# Fitting an antibody to a Bacillota helix-turn-helix protein

How does an antibody grip a surface where charged, polar and oily side chains lie side by side? Burying an oily group is usually favorable, but burying a charge strips away water and calls for a partner in return. The helices and loops of our target, a helix-turn-helix protein from Bacillota, pose this problem.

Target: MVLFAQRLKEIRVSQKITQKAVAEFLNIKETSYQHYEYGKREPNYETLFKLCHYFNVSADYLLGLSDDPIIHRKEDTHEQ

Starting antibody Fv: VH: EVQLVQSGAEVKKPGASVKVSCKASGFSLTTFGVHWVRQRPGQGLEWIGWIAQHRGRLMFDPKFQGKARITVDASISTAYLELSRLRSDDTAVYYCSRLLLKYWGQGTLVTVSS VL: AVVMTQTPLSLPVTLGQPASISCKSSQSLESKDGDTLLNWFQQRPGQSPKRLIYLASNRDSGVPDRFSGSGSGTDFTLKISRVEAEDLGVYYCWQDSFDTSTFGQGTKLEIK

Computed backbone of the complex, before any changes:
């Protein structure tokens, strides 16, 4: 089951971030972002990529393929 | 699947300090904030504080301000709660929790007695 | 500070009958984004708390559908449509709509 809208809302709220802040990061209108959380809009590849980095969560978690939010990439590559 | 594993039980004397650890098995602590909650014998849940290192946030319930410290060592996926100047009424089970309290550690009993 | 008041503090029930637990906050939990950060938890004896309901009305995966959450603003309710023996324990509401969060006092669900 695809859980993108549900998980997006839960993680944004858990990090205490406003919808406006995420919309500004994505450089879209706040109403356009709200449609992601309402399940009325699906992200393209670029948007999903940005959300994973912004929230520091895996695409598998956001899509509902895994309950593991960790981005599985090479460790110790986070410079700066 | 997701596990939060806490350090073992502690017995302390009044006036001492204790440091409880909470290791996140299988995921990074930088993704979600870590909450600390205590439960004194026969009593309800008390929220202590919360840290979200990813967002630079650290907050405490006023009654724990200056008593509790919360830190994260992201390199080993471990959060810590340190309590100072322990009193007998600090005897409690201490829990760590994440993601709007969806995931809970097993609890760490801290006993403060002379 | 936001005060969370649960009623009743003790709720004796007959198996198979409905149960209802109230949680009232001293301030509205509604955000301007439409988020209501009110969660419900179950704690069975000797166990860590288990989240049942998040964001006022969303049931967690694996939680039986006899559990439901409702309410907005300052008034919230957890309902169990048919109490089963496994439902015994203490139930807590929790708010996280502000910089600090708060638990209710707990409601002990016990069999008559």
């Amino acid at each position: 089951m695809v859980l993108f809208a549900q998980r997006l809302k839960e993680i944004r709220v858990s990090q205490k971030i406003t919808q406006k802040a995420v919309a500004e990061f994505l450089n879209i209108k706040e109403t356009s972002y709200q449609h992601y959380e309402y399940g009325k809009r699906e992200p393209n590849y670029e948007t999903l990529f940005k959300l994973c980095h912004y929230f520091n969560v895996s695409a598998d978690y956001l899509l509902g393929l895994s309950d593991d939010p960790i981005i599985h990439r090479k460790e110790d590559t986070h410079e700066q | 699947e997701v596990q939060l594993v806490q350090s073992g039980a502690e017995v302390k004397k009044p006036g001492a300090s204790v440091k409880v650890s909470c290791k996140a098995s299988g995921f990074s602590l930088t993704t979600f904030g870590v909450h600390w909650v205590r439960q004194r014998p026969g009593q309800g849940l008390e929220w202590i504080g919360w840290i979200a290192q990813h967002r630079g946030r650290l907050m405490f319930d006023p009654k724990f301000q200056g008593k509790a410290r919360i830190t994260v060592d992201a390199s080993i996926s471990t959060a810590y709660l340190e309590l100072s100047r322990l009193r007998s009424d600090d005897t409690a089970v201490y829990y760590c929790s994440r993601l709007l309290l969806k995931y809970w550690g097993q609890g760490t009993l801290v006993t403060v007695s002379s | 500070a936001v005060v969370m008041t649960q009623t009743p503090l003790s709720l004796p029930v007959t198996l198979g009958q409905p149960a209802s637990i109230s949680c009232k906050s001293s301030q509205s939990l509604e955000s301007k984004d439409g988020d209501t950060l009110l969660n419900w938890f179950q704690q069975r004896p000797g166990q860590s708390p288990k989240r049942l309901i998040y964001l006022a009305s969303n049931r967690d995966s694996g939680v039986p559908d006899r559990f439901s959450g409702s309410g907005s603003g300052t008034d919230f309710t957890l309902k169990i449509s048919r109490v089963e023996a496994e439902d015994l324990g203490v139930y807590y509401c929790w708010q996280d709509s502000f910089d600090t969060s708060t638990f209710g006092q707990g409601t002990k669900l016990e069999i008559k």

Every structure and outcome here is computed by a predictive model, and none is measured. Antibody residues carry HC or LC for heavy or light chain, and all others belong to the target. Numbering is sequential along each chain. Each round starts from the baseline, the best design so far.

## Round 1: HC F27Y

What does adding a hydroxyl in CDR-H1 do? The design scores level with the baseline, which stays. Either ring rests against Pro69 and Ile70, and the hydroxyl finds no partner.

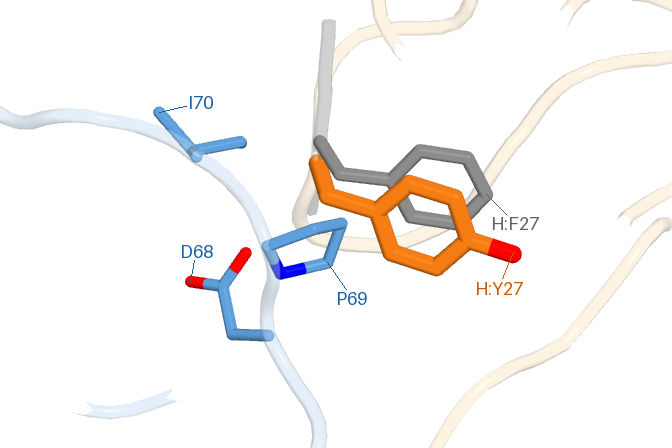
HC F27Y near Asp68, Pro69 and Ile70, with the old side chain gray, the new one orange and target residues blue. Here and below, any dashes link polar atoms that lie close in one sampled model; the text counts only contacts that most of the models share.

## Round 2: HC T30S

Does this CDR-H1 threonine's methyl group matter? Predicted affinity holds steady, and the replacement is dropped. Serine loses the hydrogen bond to Asn56, suggesting that this bond contributes little.

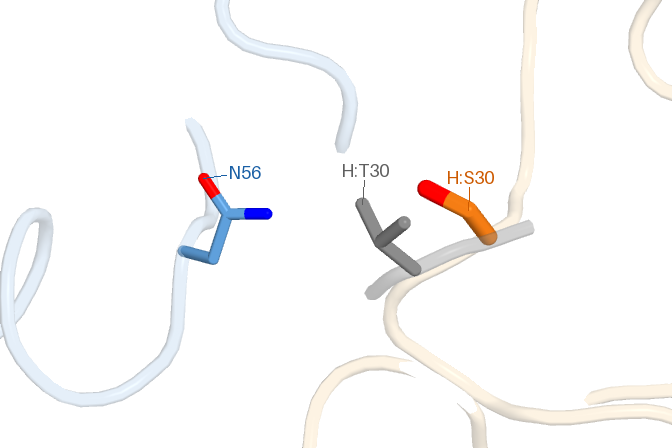
HC T30S beside Asn56.

## Round 3: LC D96N

What if CDR-L3 gives up a negative charge? The result is a tie, so aspartate stays. Its salt bridge with Lys16 becomes a neutral hydrogen bond, apparently an adequate substitute.

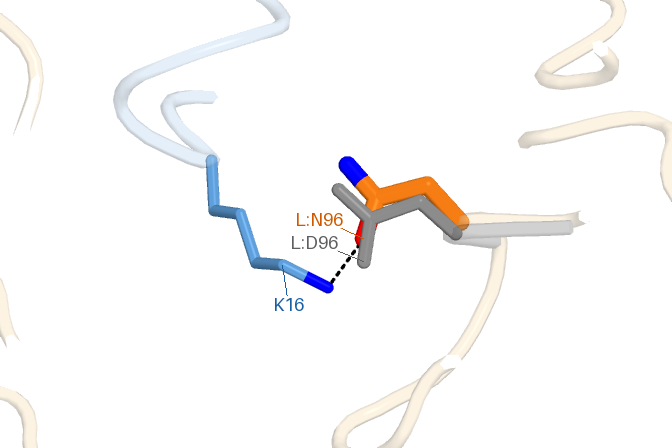
LC D96N beside Lys16.

## Round 4: HC T31S

How does serine fare at the other CDR-H1 threonine? It scores alongside the baseline and is set aside. Packing against Val57 goes, but the hydrogen bonds to Gln15 and Asn56 survive, which may be what counts.

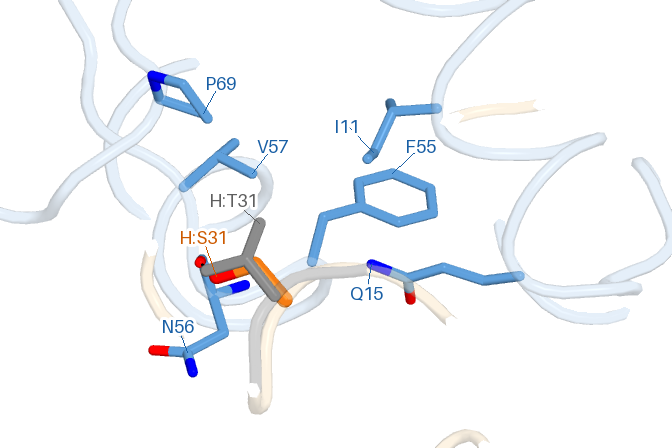
HC T31S among Ile11, Gln15, Asn56 and Val57.

## Round 5: HC F27L/F32V and LC D35L

What happens when aliphatic side chains replace two CDR-H1 rings and a CDR-L1 acid? Predicted affinity falls sharply, and the baseline stands.

Originally, HC Phe27 covers Pro69 and Ile70, HC Phe32 meets Ile11, Val57 and Pro69, and LC Asp35 pairs with Lys9 and Arg12. The variant cannot be placed reliably on the target, so its contacts are unknown, and this round cannot apportion blame.

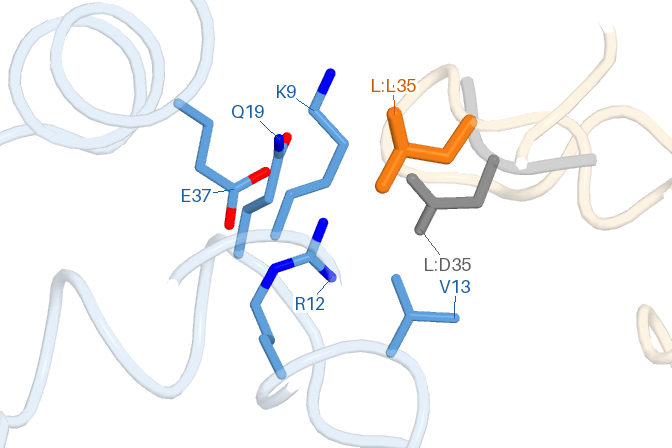
LC D35L near Lys9, Arg12, Val13 and Glu37.

## Round 6: HC F27S and LC D33Y/D35F

And if CDR-H1 loses a ring while two CDR-L1 acids become aromatic? Predicted affinity is about unchanged, and nothing is carried forward.

The acids' salt bridges to Lys9 and Arg12 vanish, as does their proximity to the like charges of Glu30 and Glu37. LC Tyr33 lies against Lys16, Ile17 and Thr18, its backbone bonding to Arg12, while LC Phe35 meets Lys9 and Tyr38. HC Ser27 only grazes the target. New packing and reduced repulsion may offset the losses.

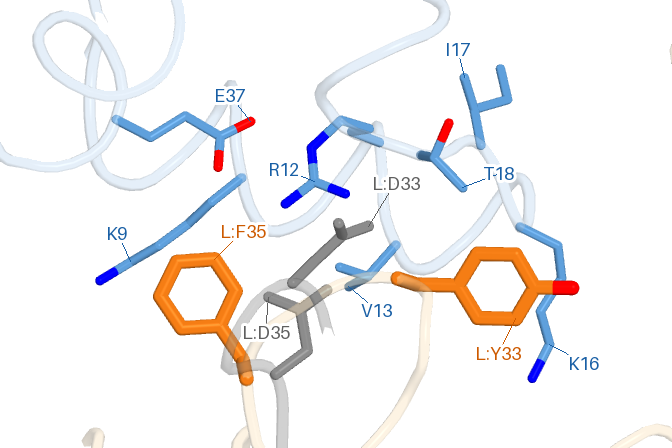
LC D33Y/D35F near Lys9, Arg12, Lys16 and Ile17, with the old binder overlaid on the new pose.

## Round 7: HC G26Y

What comes of replacing a CDR-H1 glycine with a large ring? The two designs score alike, so glycine remains. Where glycine skims Asp68 and Ile70, tyrosine reaches His72. HC Thr31 gains a hydrogen bond to Asn56 while HC His54 loses its bond to the target's Tyr54 backbone, perhaps an even trade.

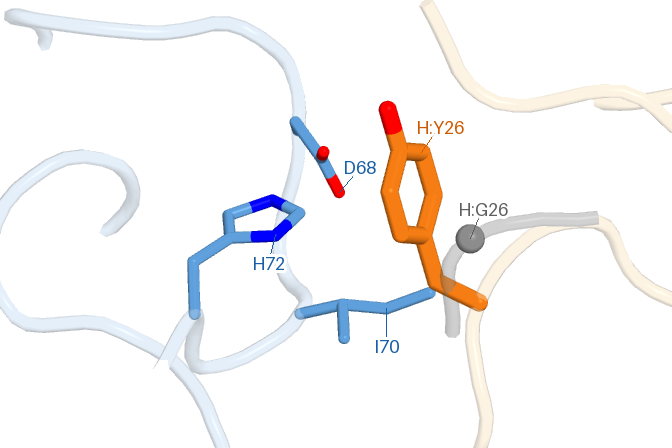
HC G26Y near Asp68, Ile70 and His72, with the old binder overlaid on the new pose.

## Round 8: HC A52L

How does a longer hydrophobic side chain fare in CDR-H2? It scores above the baseline and is kept. Alanine makes no lasting contact, whereas leucine reaches Gln15, and HC Thr31 gains a hydrogen bond to Asn56. Leucine plausibly fills space beside a glutamine already held by hydrogen bonds.

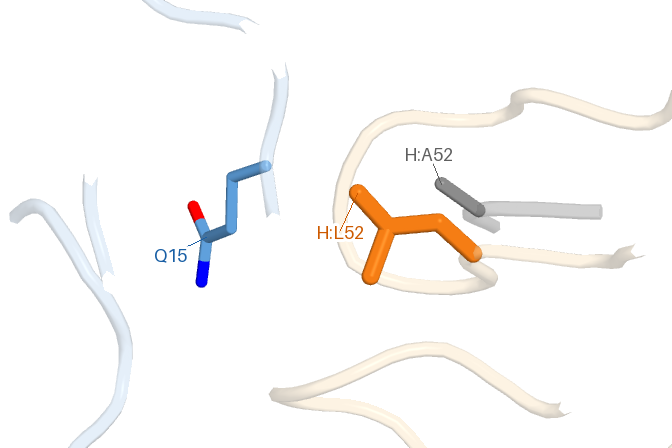
HC A52L beside Gln15.

## Round 9: HC F32L

Does this CDR-H1 side chain need to be aromatic? Predicted affinity hardly moves, and phenylalanine stays. Leucine keeps Pro69 but loses Ile11 and Tyr61. A new hydrogen bond from HC Tyr103 to the Asp67 backbone may compensate.

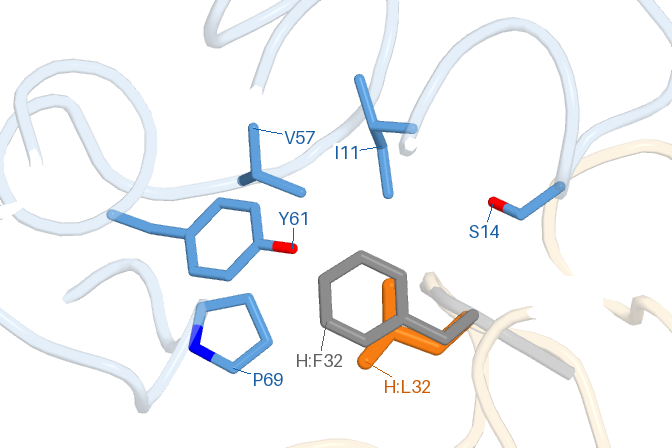
HC F32L among Ile11, Val57, Tyr61 and Pro69.

## Round 10: LC T100S

What does trimming a methyl group from CDR-L3 do? Predicted affinity rises, making this the baseline.

Neither side chain touches the target consistently, so the effect is probably indirect. Backbone hydrogen bonding to Lys16 shifts from LC Asp96 and LC Phe98 to LC Ser97. HC Trp50 gains contact with Gln15, and LC Leu55 with Val13. The loop may be settling differently.

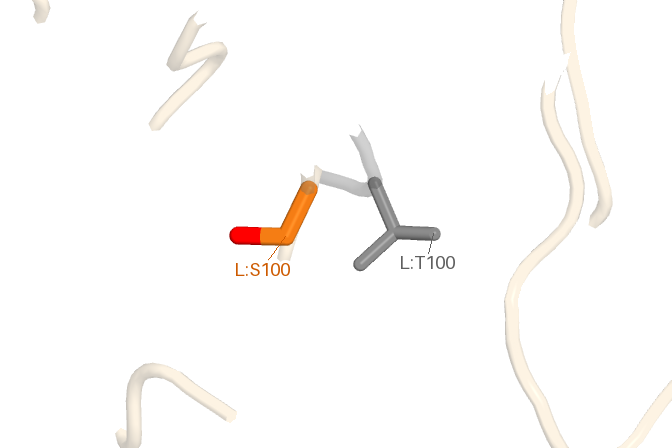
LC T100S, with no target residue close enough to draw.

## Round 11: LC S97T

And adding a methyl elsewhere in CDR-L3? The design ties with the baseline and is not adopted. The hydrogen bond to Lys16 comes from the backbone, which either residue supplies. LC Phe98 gains contact with Ile17 without evident benefit.

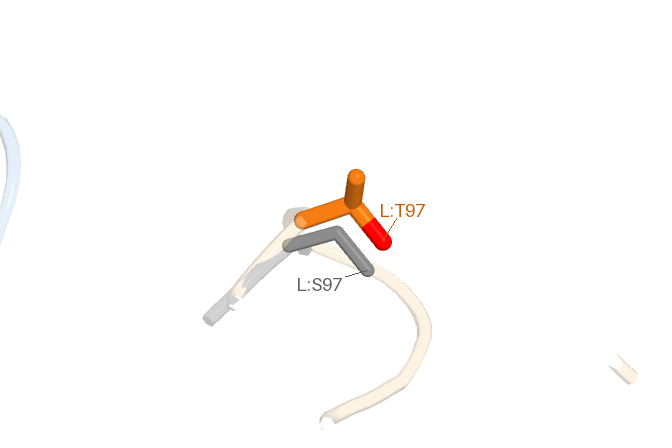
LC S97T, with no target residue close enough to draw.

## Round 12: HC T31S and LC D96N/S97T

What do these CDR-H1 and CDR-L3 replacements do together? Predicted affinity stays put, as does the baseline. HC Ser31 now loses the bonds to Gln15 and Asn56, merely brushing the latter. LC Asn96 trades the Lys16 salt bridge for a hydrogen bond, and LC Thr97 retains the backbone bond. Added packing, HC Leu99 on Ile11 and LC Phe98 on Ile17, may balance this.

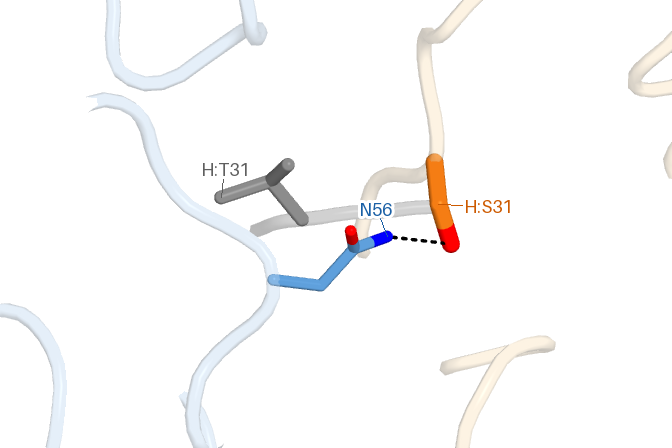
HC T31S beside Asn56, with the old binder overlaid on the new pose.

## Round 13: LC Y54Q

Can glutamine stand in for a framework tyrosine? It scores below the baseline and is discarded. The ring lies against Glu10, which glutamine scarcely reaches, and both LC Asp35 and LC Leu55 lose contact with Val13. The broad, rigid ring probably supports packing along this helix.

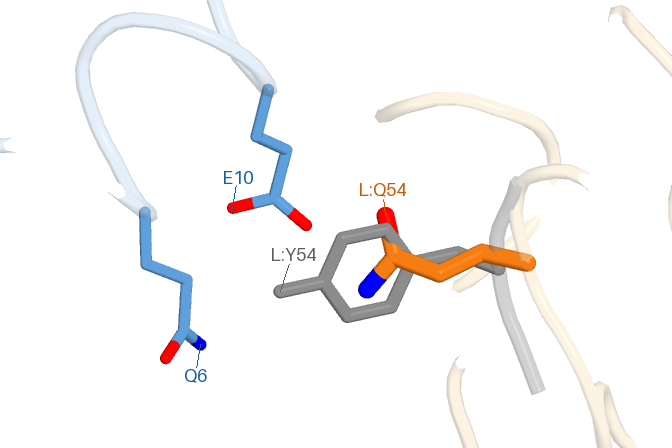
LC Y54Q near Gln6 and Glu10.

## Round 14: LC F98Y

What does a hydroxyl bring to this CDR-L3 ring? Predicted affinity is much the same, so phenylalanine remains. Tyrosine keeps the Lys16 contact, touches Ile17 and hydrogen bonds to its backbone. That bond may only repay the cost of taking the hydroxyl out of water.

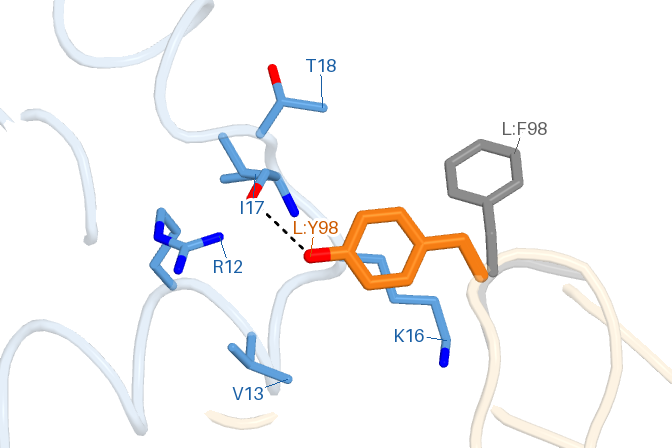
LC F98Y near Lys16, Ile17 and Thr18.

## Round 15: HC T31G/Q53L and LC S97T

What follows from glycine in CDR-H1, leucine in CDR-H2 and threonine in CDR-L3? The combination scores above the baseline, and all three carry forward.

HC Gly31 gives up threonine's packing but keeps the Gln15 bond and pairs backbone to backbone with Asn56. HC Leu53, like the glutamine before it, has no stable contact, and LC Thr97 still bonds to Lys16. HC Thr30 loses its Asn56 bond, while HC Phe32 gains Val57, HC Leu99 gains Ile11 and LC Phe98 gains Ile17.

Glycine may let the loop sit closer, but neither HC replacement is tested alone, and LC S97T by itself is neutral. The credit belongs to the set.

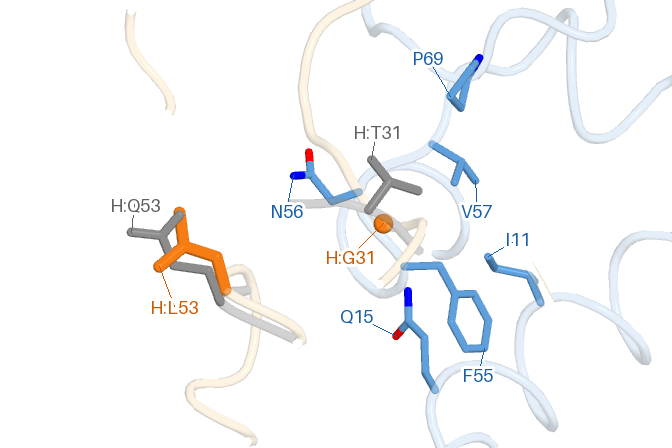
HC T31G/Q53L with Ile11, Gln15, Asn56 and Val57.

## Round 16: LC D35L

How does leucine fare at this CDR-L1 position as the only replacement? Predicted affinity falls steeply, so aspartate stays. Leucine touches Lys9 but forfeits the salt bridges to Lys9 and Arg12 and the Val13 contact. Relief from nearby Glu37 apparently cannot cover the loss.

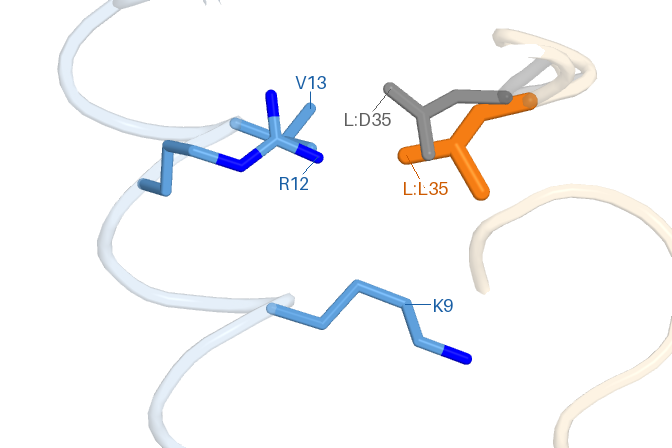
LC D35L near Lys9, Arg12 and Val13.

## Round 17: LC D35F

What about an aromatic ring in the same place? It scores far below the baseline and is dropped. Phenylalanine touches Val13 but cannot form the salt bridges, and HC Leu99 loses Ile11. Round 6 tolerates this replacement alongside LC D33Y and HC F27S on an earlier baseline, so losing the acid seems costly unless other changes compensate.

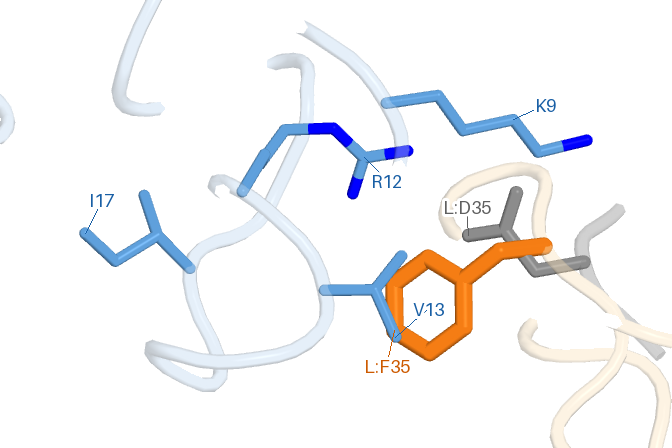
LC D35F near Lys9, Arg12, Val13 and Ile17.

## What this target wants

The best design comes from round 15. It carries HC T31G/A52L/Q53L and LC S97T/T100S, and scores far above the start.

Final design: VH: EVQLVQSGAEVKKPGASVKVSCKASGFSLTGFGVHWVRQRPGQGLEWIGWILLHRGRLMFDPKFQGKARITVDASISTAYLELSRLRSDDTAVYYCSRLLLKYWGQGTLVTVSS VL: AVVMTQTPLSLPVTLGQPASISCKSSQSLESKDGDTLLNWFQQRPGQSPKRLIYLASNRDSGVPDRFSGSGSGTDFTLKISRVEAEDLGVYYCWQDTFDSSTFGQGTKLEIK

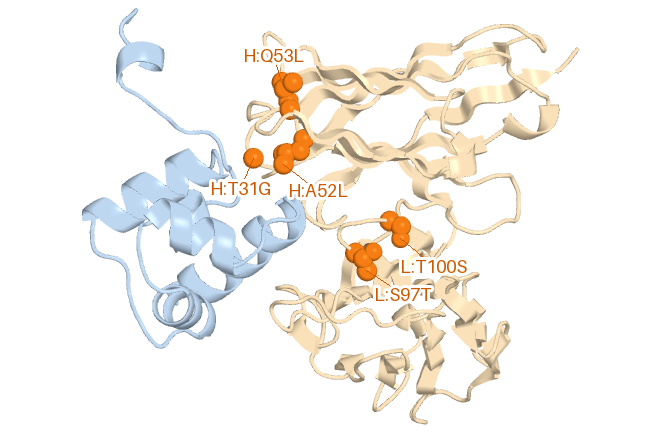
The final complex, with the target pale blue, the binder pale orange and side chains that differ from the start as orange spheres.

Along the target's charged helix, the predictions favor an acid at LC 35 facing Lys9 and Arg12, and a ring at LC 54 against Glu10. LC Asp33 and LC Arg51 supply further salt bridges, while Lys16 accepts either an acid or an amide at LC 96.

Around Gln15 and Asn56, they favor leucine at HC 52 and, within its tested combination, glycine at HC 31. Hydrophobic side chains at HC 32 and HC 99 cover the patch around Ile11 and Tyr61. Away from direct contact, serine is preferred to threonine at LC 100.

The predictions argue against simply exchanging the LC 35 acid for an oily group, or the LC 54 ring for glutamine. They also give little reward for extra hydroxyls at HC 27 and LC 98 or bulk at HC 26, so a new contact alone is no promise of higher predicted affinity.